Interviewer: An aspartate stands out among the alanines and valines of one helix in the target, a BMC domain-containing protein from the Terrabacteria group. What should we know about the binder facing it?

The target sequence: MKPQQHALGMIETKGVAGLVAAADAAAKTADVRVTLYEKADAGLVTIYVLGEVAAVKASVDAGGEAARQVGQLLATHVIPRPDASLWNMLEKLMPPE

The starting minibinder: MTIEEIVEKLNRDDDNFEEKVEELFDLALEAAKKAPGSSYESRAVILIFNLMKKNGFKQGKISRVLSVLKRYVKKKFGEQ

In silico complex, binder last:
């Protein structure tokens, strides 16, 4: 995956119901990679979505809507061209390809 | 079965898929309760997801696992 050609999507949720609903919807909506990270012990989980910008936007929209329906959706964000420092930080959170 | 054994079997075939995912979640919950923190249900899901990625699950199978988890979480923690 080439970092400069891929967007980063983020879906921030609270609670396990919202988490699994958002992850399920994001993973099945478009050709994206999905990973999960718990930011703090307060049950705040961010779903990271990686792929082409159109795919990421679709998956984040679908995941956000799914989370809203069954749990707490806190935020969504899409960064169309994340810079290299952001990718270096995320690499520590991702399993190797 | 251990968590690792269930994950390997889920990757290999579809026999008793839903039952295996449900058992996997129950075991992941117990493992998550051993660590400090208040959000062990979410950590159980994160553990499962990381194991799927580590074991090279294709997106289609990840989606199937997530679909079962979504239904099981609702059944286990939702209203009845």
């Amino acid at each position: 995956m080439k970092p400069q050609q891929h967007a980063l999507g983020m879906i921030e949720t609270k609670g396990v119901a919202g988490l699994v609903a958002a992850a399920d919807a994001a993973a099945k909506t478009a050709d994206v990679r999905v990973t999960l990270y718990e930011k703090a012990d307060a049950g705040l989980v961010t779903i990271y979505v990686l792929g082409e910008v159109a795919a990421v936007k679709a998956s984040v929209d679908a995941g956000g809507e799914a989370a809203r329906q069954v749990g707490q959706l806190l935020a969504t964000h899409v960064i169309p061209r994340p810079d290299a420092s952001l990718w270096n930080m995320l690499e520590k959170l991702m399993p190797p390809e | 079965m251990t968590i690792e054994e269930i994950v390997e079997k889920l990757n290999r075939d579809d026999d008793n898929f839903e039952e295996k995912v449900e058992e996997l979640f129950d075991l992941a919950l117990e493992a998550a309760k051993k660590a400090p923190g208040s959000s062990y249900e979410s950590r159980a899901v994160i553990l499962i997801f990381n194991l799927m990625k580590k074991n090279g699950f294709k997106q289609g199978k990840i989606s199937r696992v997530l679909s079962v988890l979504k239904r099981y979480v609702k059944k286990k923690f939702g209203e009845q």

Designer: Its helices 3 and 4 cover that aspartate, target D24, a hydrophobic patch around target V16, L19 and V20, and the neighbouring strands. Every structure and outcome here reflects how a prediction model sees the interface, and none is a laboratory measurement.

Interviewer: With the starting binder as the working design, what do I46V and S67T do?

Designer: Predicted affinity is essentially unchanged, so neither is kept. The smaller V46 still meets target L36, E38 and V45. T67 hydrogen-bonds to target D24 and K28, which serine only grazed, but binder S38 loses its bond to the backbone of target D41. These changes may offset each other.

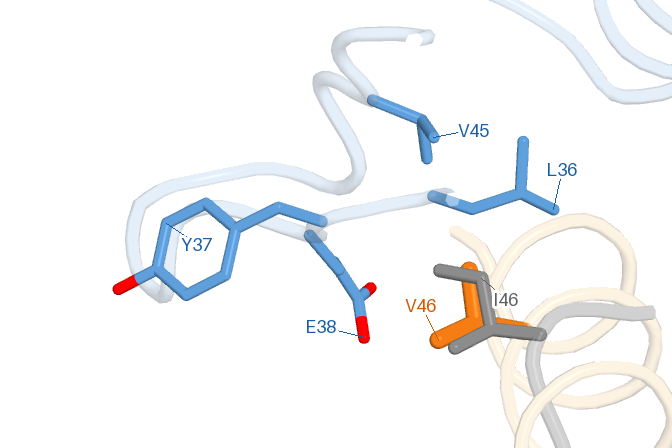
I46V beside target L36, E38 and V45, with the old side chain gray, the new one orange and target residues blue. Each close-up shows one of several predicted models, with close polar atoms joined by dashes; only those that persist from model to model count as bonds in the text.

Interviewer: What about F49Y with S63M?

Designer: The modelled interface deteriorates. F49 lay against target V34, T35 and L36; tyrosine trades the V34 packing for a backbone hydrogen bond. M63 rests against target D24, while binder V45 loses target V20. The new contacts may not repay the lost hydrophobic ones.

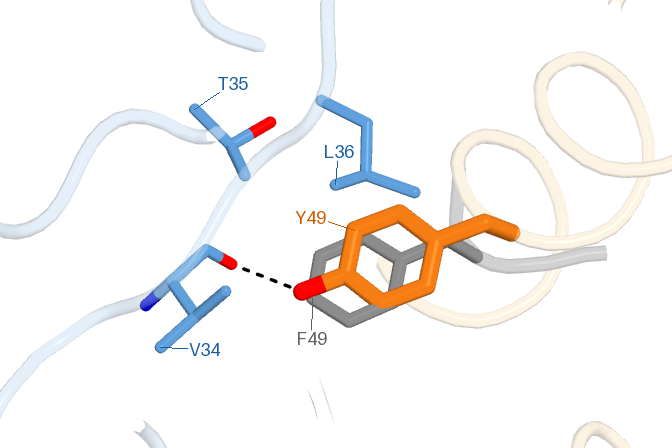
F49Y with target V34, T35 and L36.

Interviewer: And V73L with F77W, in helix 4?

Designer: Predicted affinity decreases. Both original residues touched target V16. Now L73 reaches only target V20, and W77 has no lasting contact. The larger pair seems to fit this patch less well.

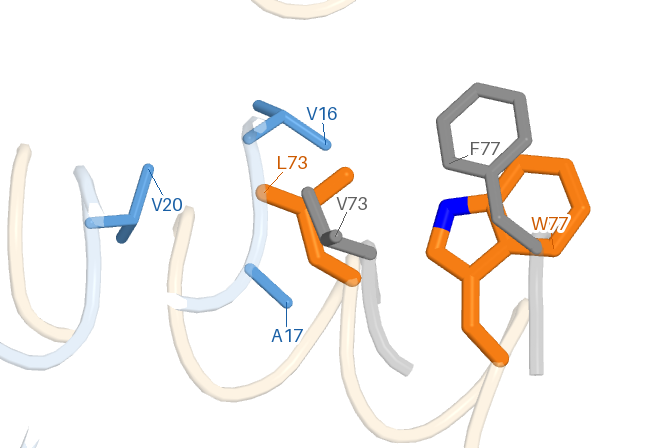
V73L and F77W with target V16, A17 and V20.

Interviewer: How do L66F and L69F fare?

Designer: The modelled interface holds about level, and the working design stays. F66 adds target L36 to leucine's contacts with A23 and D24, and F69 settles against target V20, which L69 only brushed. Binder F49, however, loses target V34. There appears to be room for the rings, with no net benefit.

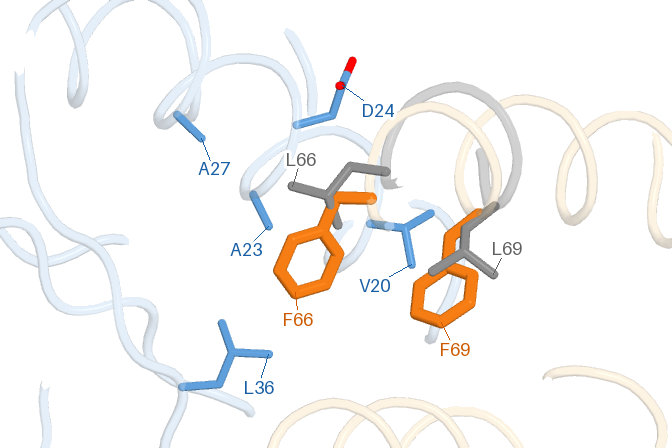
L66F and L69F with target V20, A23, D24 and L36.

Interviewer: Suppose the substitutions are S42A, R43E and L66M.

Designer: The modelled interface deteriorates sharply, and this mutant cannot be placed reliably. S42 had skimmed the target around V16, R43 lay against target E38, and L66 covered target A23 and D24. Glutamate near E38 could be repelled, but without a dependable structure that is conjecture.

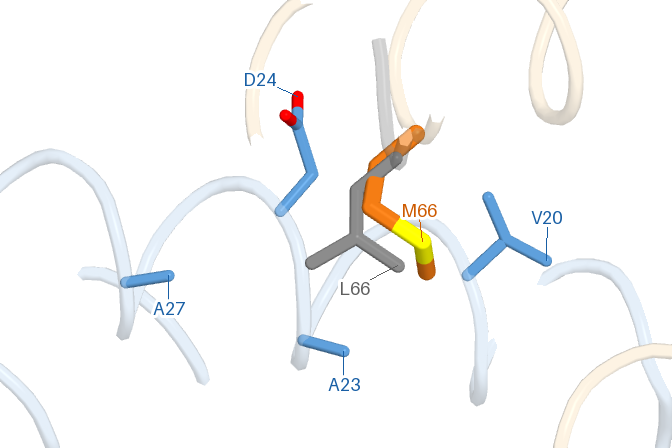
L66M with target V20, A23, D24 and A27.

Interviewer: What comes of R43A and S63D?

Designer: Predicted affinity decreases greatly, again with no trustworthy binding position. Alanine removes the long, positive side chain beside target E38, and aspartate brings negative charge to where S63 grazed target D24. Either could be responsible.

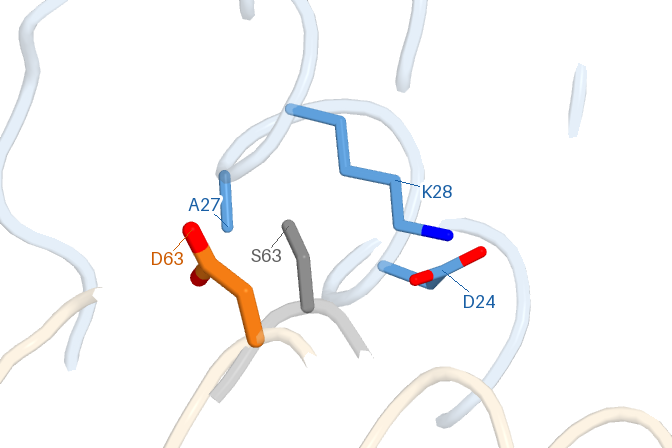
S63D with target D24, A27 and K28.

Interviewer: How about E41H with F77W?

Designer: This pair decreases predicted affinity. Both new rings touch target V16, as the old side chains did, so their own contacts don't explain it. Elsewhere, binder S38 and R43 lose their hold on target D41 and E38, respectively.

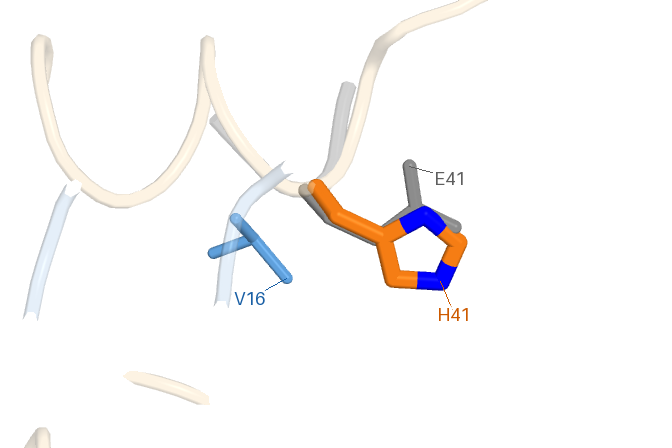
E41H with target V16.

Interviewer: What happens with S39K, R43K and K53Q?

Designer: The modelled interface deteriorates. Q53 removes a positive charge near target R33, bonds to the backbone of target V34 and touches P95, while K43 forms a salt bridge with target E38. But K39 gives up serine's hydrogen bonds to the backbone of target D41 and G43, and binder S38 loses its bond too. Loosening that loop may outweigh the gains.

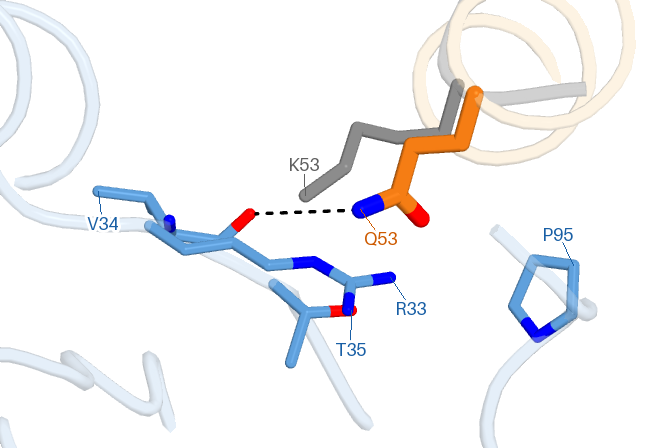
K53Q with target R33, V34, T35 and P95.

Interviewer: And S42E with K58R?

Designer: Predicted affinity increases, and this mutant becomes the working design. Where serine made only glancing contact, E42 lies along target G15, V16, L19 and V45 and hydrogen-bonds to the backbone of G15 and V16. A carboxylate suits the free amide groups at the start of a helix. R58 merely brushes target P96 and E97, so E42 is the likelier contributor, though it is not tested alone.

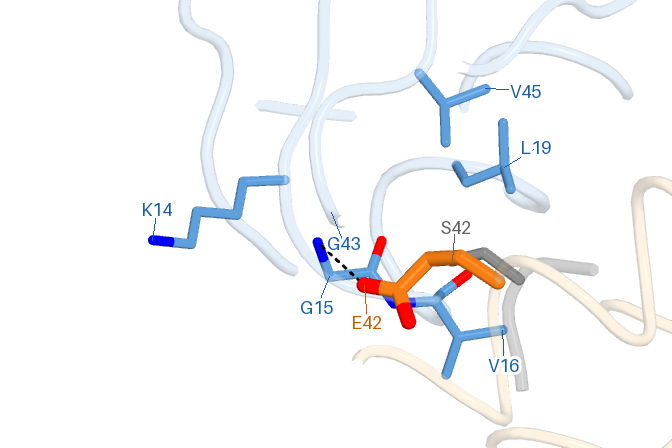
S42E with target G15, V16, L19 and V45.

Interviewer: From there, what do Q59M and G78L do?

Designer: The modelled interface improves greatly, and both are carried forward. Q59 touched target R33 and bonded to the backbone of V34; methionine gives up that bond and nestles among target R33, V34 and P95. L78 reaches target A17, where glycine made no lasting contact, and binder F49 gains target P95. Burying more nonpolar surface at both ends of helix 4 plausibly explains the gain.

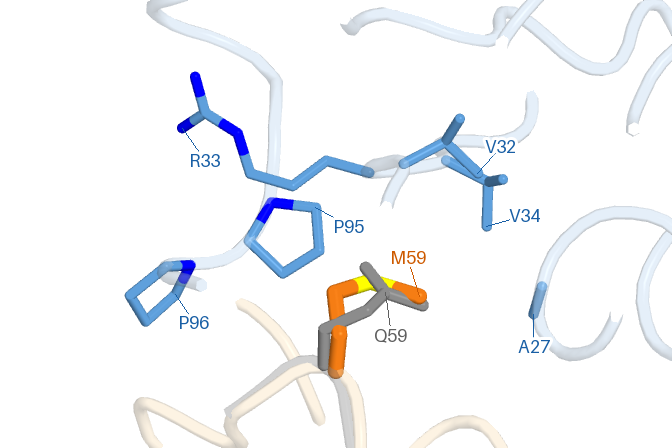
Q59M with target R33, V34 and P95.

Interviewer: What about E41M, M59R and I62V?

Designer: There is a large decrease in predicted affinity. M41 keeps glutamate's contact with target V16. R59 leaves methionine's site and bonds to the backbone of target A27, K28 and A30, while the shorter V62 no longer reaches target P95. Binder F49 loses P95 too, suggesting that the packing around this proline matters.

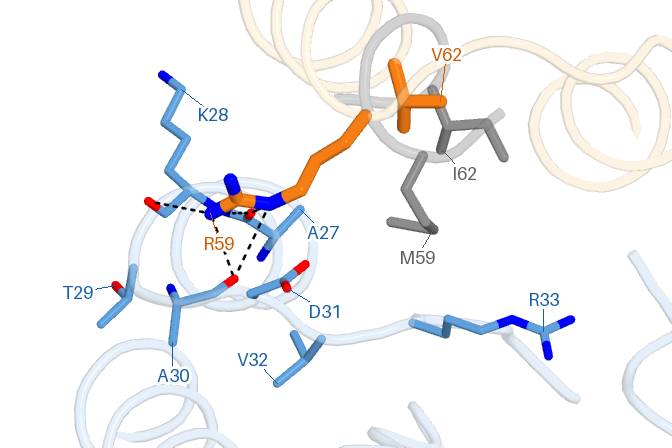
M59R and I62V with target A27, K28, A30 and R33.

Interviewer: How does the mutant with E42D and K70E fare?

Designer: Its modelled interface deteriorates badly. The shorter D42 retains the bond to target V16 and contact with L19, but loses G15 and V45. K70 lay across target V20 and A21 and formed a salt bridge with D24; E70 loses that packing and sets negative charge against negative charge. Both probably cost something.

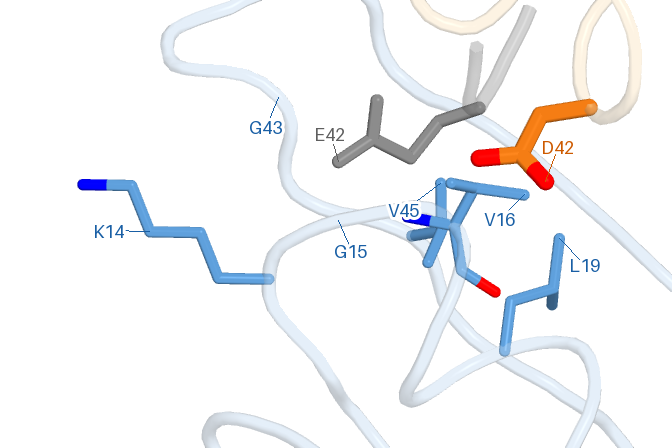
E42D with target G15, V16, L19 and V45.

Interviewer: And V45D, F57Y and L78A?

Designer: Predicted affinity decreases steeply, and the binder's placement becomes uncertain. Binder V45 sat against target L19 and V20, where burying an aspartate should be costly. Alanine would shorten the reach toward target A17, and F57 only skimmed target P95 and P96. I suspect the aspartate most, but cannot separate them.

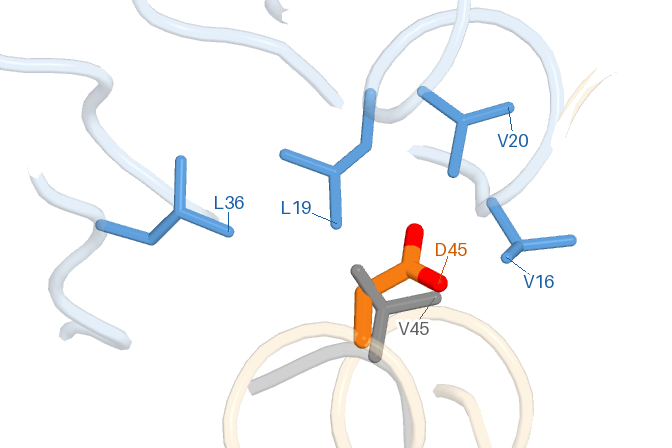
V45D, laid onto the earlier design's pose, with target V16, L19, V20 and L36.

Interviewer: What is the result of N16G, E41N and K70R?

Designer: The modelled interface improves, making this the working design. Binder position 16 stays out of steady contact, and N41 touches target V16 as glutamate did. R70 preserves the salt bridge with target D24, though it loses V20 and sits near the positive K28. Binder S39 gains a bond to target E38, and L78 gains target V70. The benefit may be indirect, with no single substitution clearly responsible.

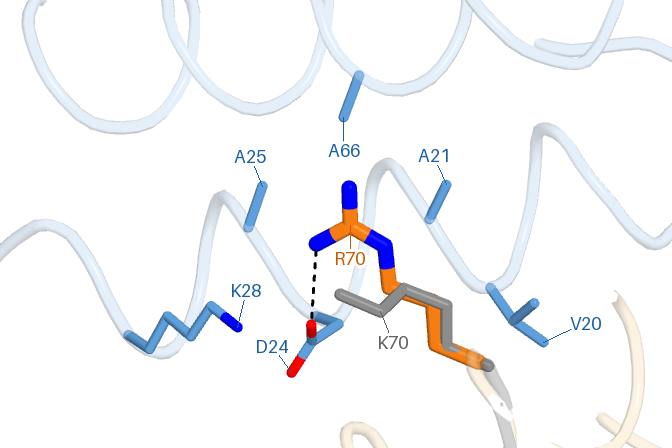
K70R with target V20, A21, D24 and K28.

Interviewer: What do G37R, S38A and E42D do?

Designer: They decrease predicted affinity substantially. G37 grazed target D41 and S38 hydrogen-bonded to it, but neither replacement keeps a steady contact. D42 again misses the backbone of target G15, which suggests that the charge needs glutamate's reach.

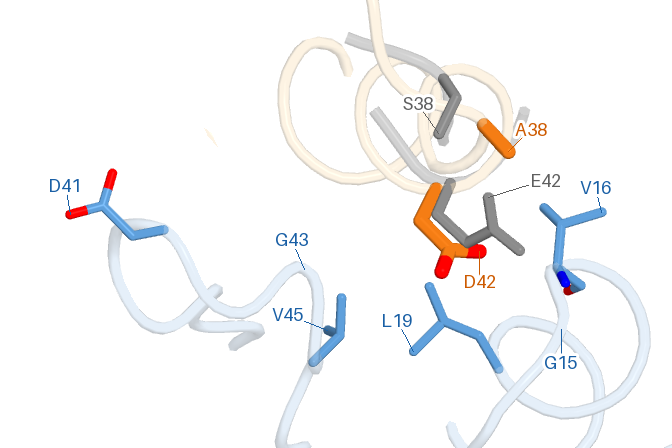
E42D and S38A with target G15, V16, L19 and D41.

Interviewer: How about R58T with R70K?

Designer: Here the modelled interface deteriorates. In the working design, R58 lies against target E97 and bonds to its backbone; threonine only grazes it. K70 keeps the salt bridge with target D24 and regains V20, but binder L78 loses target V70. The weaker hold on the target's tail may contribute, although the reversion to lysine could too.

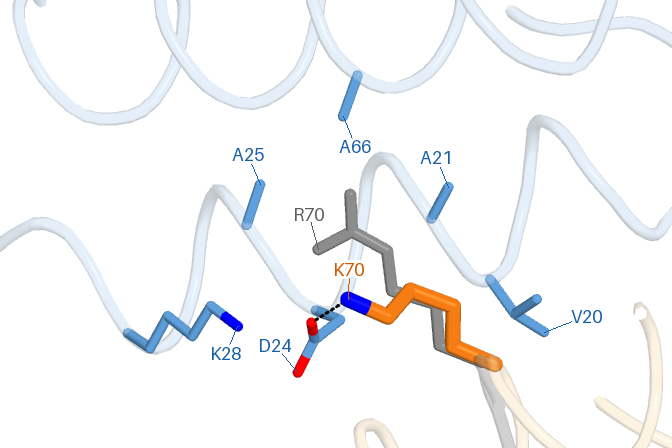
R70K with target V20, A21, D24 and K28.

Interviewer: And K53D with V73L?

Designer: A large deterioration of the modelled interface follows. K53 bonded to target T35 and the backbone of L93 and touched P95; the short aspartate keeps only T35. L73 holds target V16 and V20 but loses A17, so leucine again covers less than valine. Binder F49 and R58 also lose contacts with the target's tail, which may compound the cost.

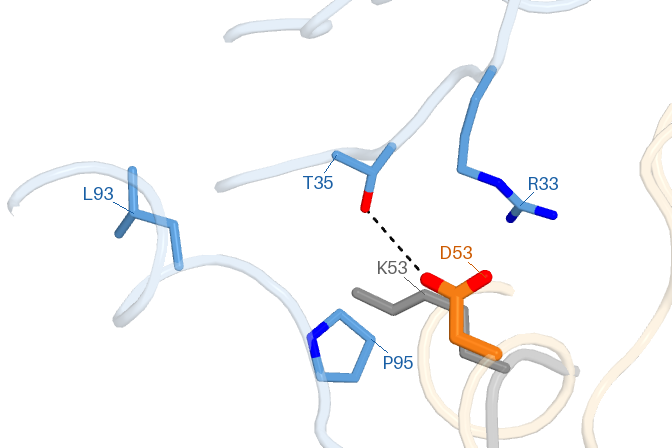
K53D with target R33, T35, L93 and P95.

Interviewer: What happens with S39V, R43H and M59L?

Designer: Predicted affinity decreases markedly. V39 touches target G43, but lacks serine's hydroxyl and loses the bonds to E38 and D41. H43 bonds to target E38 while forfeiting arginine's salt bridge with D41. L59 keeps target R33 and gains E97 but loses V34, P95 and P96, perhaps because a branched chain cannot follow methionine's path.

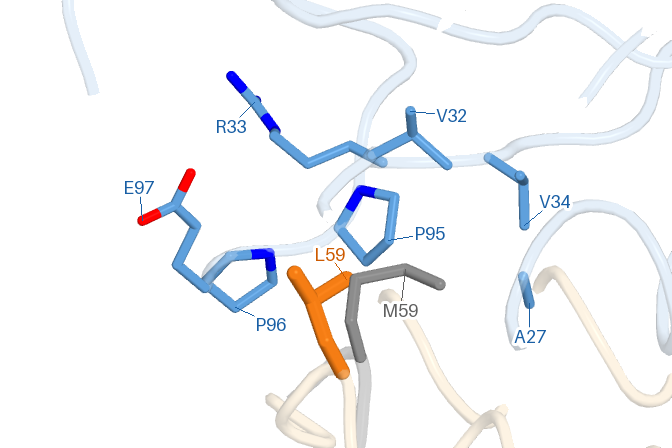
M59L with target R33, V34, P95 and E97.

Interviewer: Which design comes out best overall?

Designer: The one carrying N16G, E41N, S42E, K58R, Q59M, K70R and G78L. Its modelled interface is greatly improved over the start and is predicted with confidence.

Its sequence: MTIEEIVEKLNRDDDGFEEKVEELFDLALEAAKKAPGSSYNERAVILIFNLMKKNGFRMGKISRVLSVLRRYVKKKFLEQ

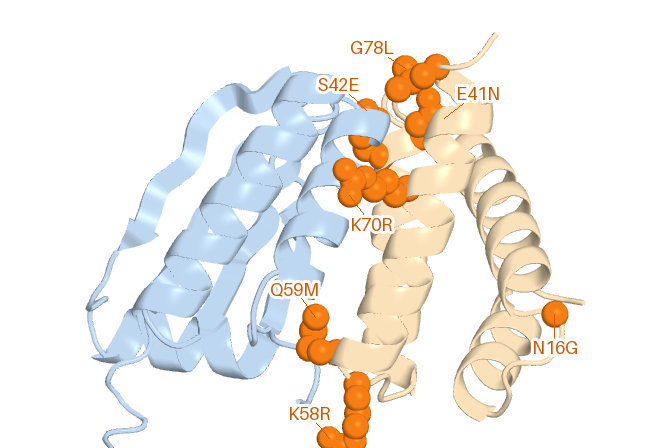
The final complex, with the target pale blue, the binder pale orange and side chains that differ from the start as orange spheres.

Interviewer: So what does this target want from a binder?

Designer: The predictions favor a hydrophobic core, with binder V45, V73, F77 and L78 over the patch from target V16 to V20, I46 and F49 on the strand around target L36, and M59 and I62 against target P95. Around it, they favor glutamate at binder 42 for the backbone of target G15 and V16, serines at 38 and 39 and arginine at 43 near target E38 and D41, and a positive residue at 70 for target D24. Long, basic side chains at 53 and 58 reach the target's tail.

They disfavor mutants with acidic residues at binder 43, 45, 53, 63 or 70, a shorter side chain at 42, larger ones at 73 or 77, or arginine or leucine at 59. Since the substitutions always come in groups, these preferences are inferences, and real binding remains unknown.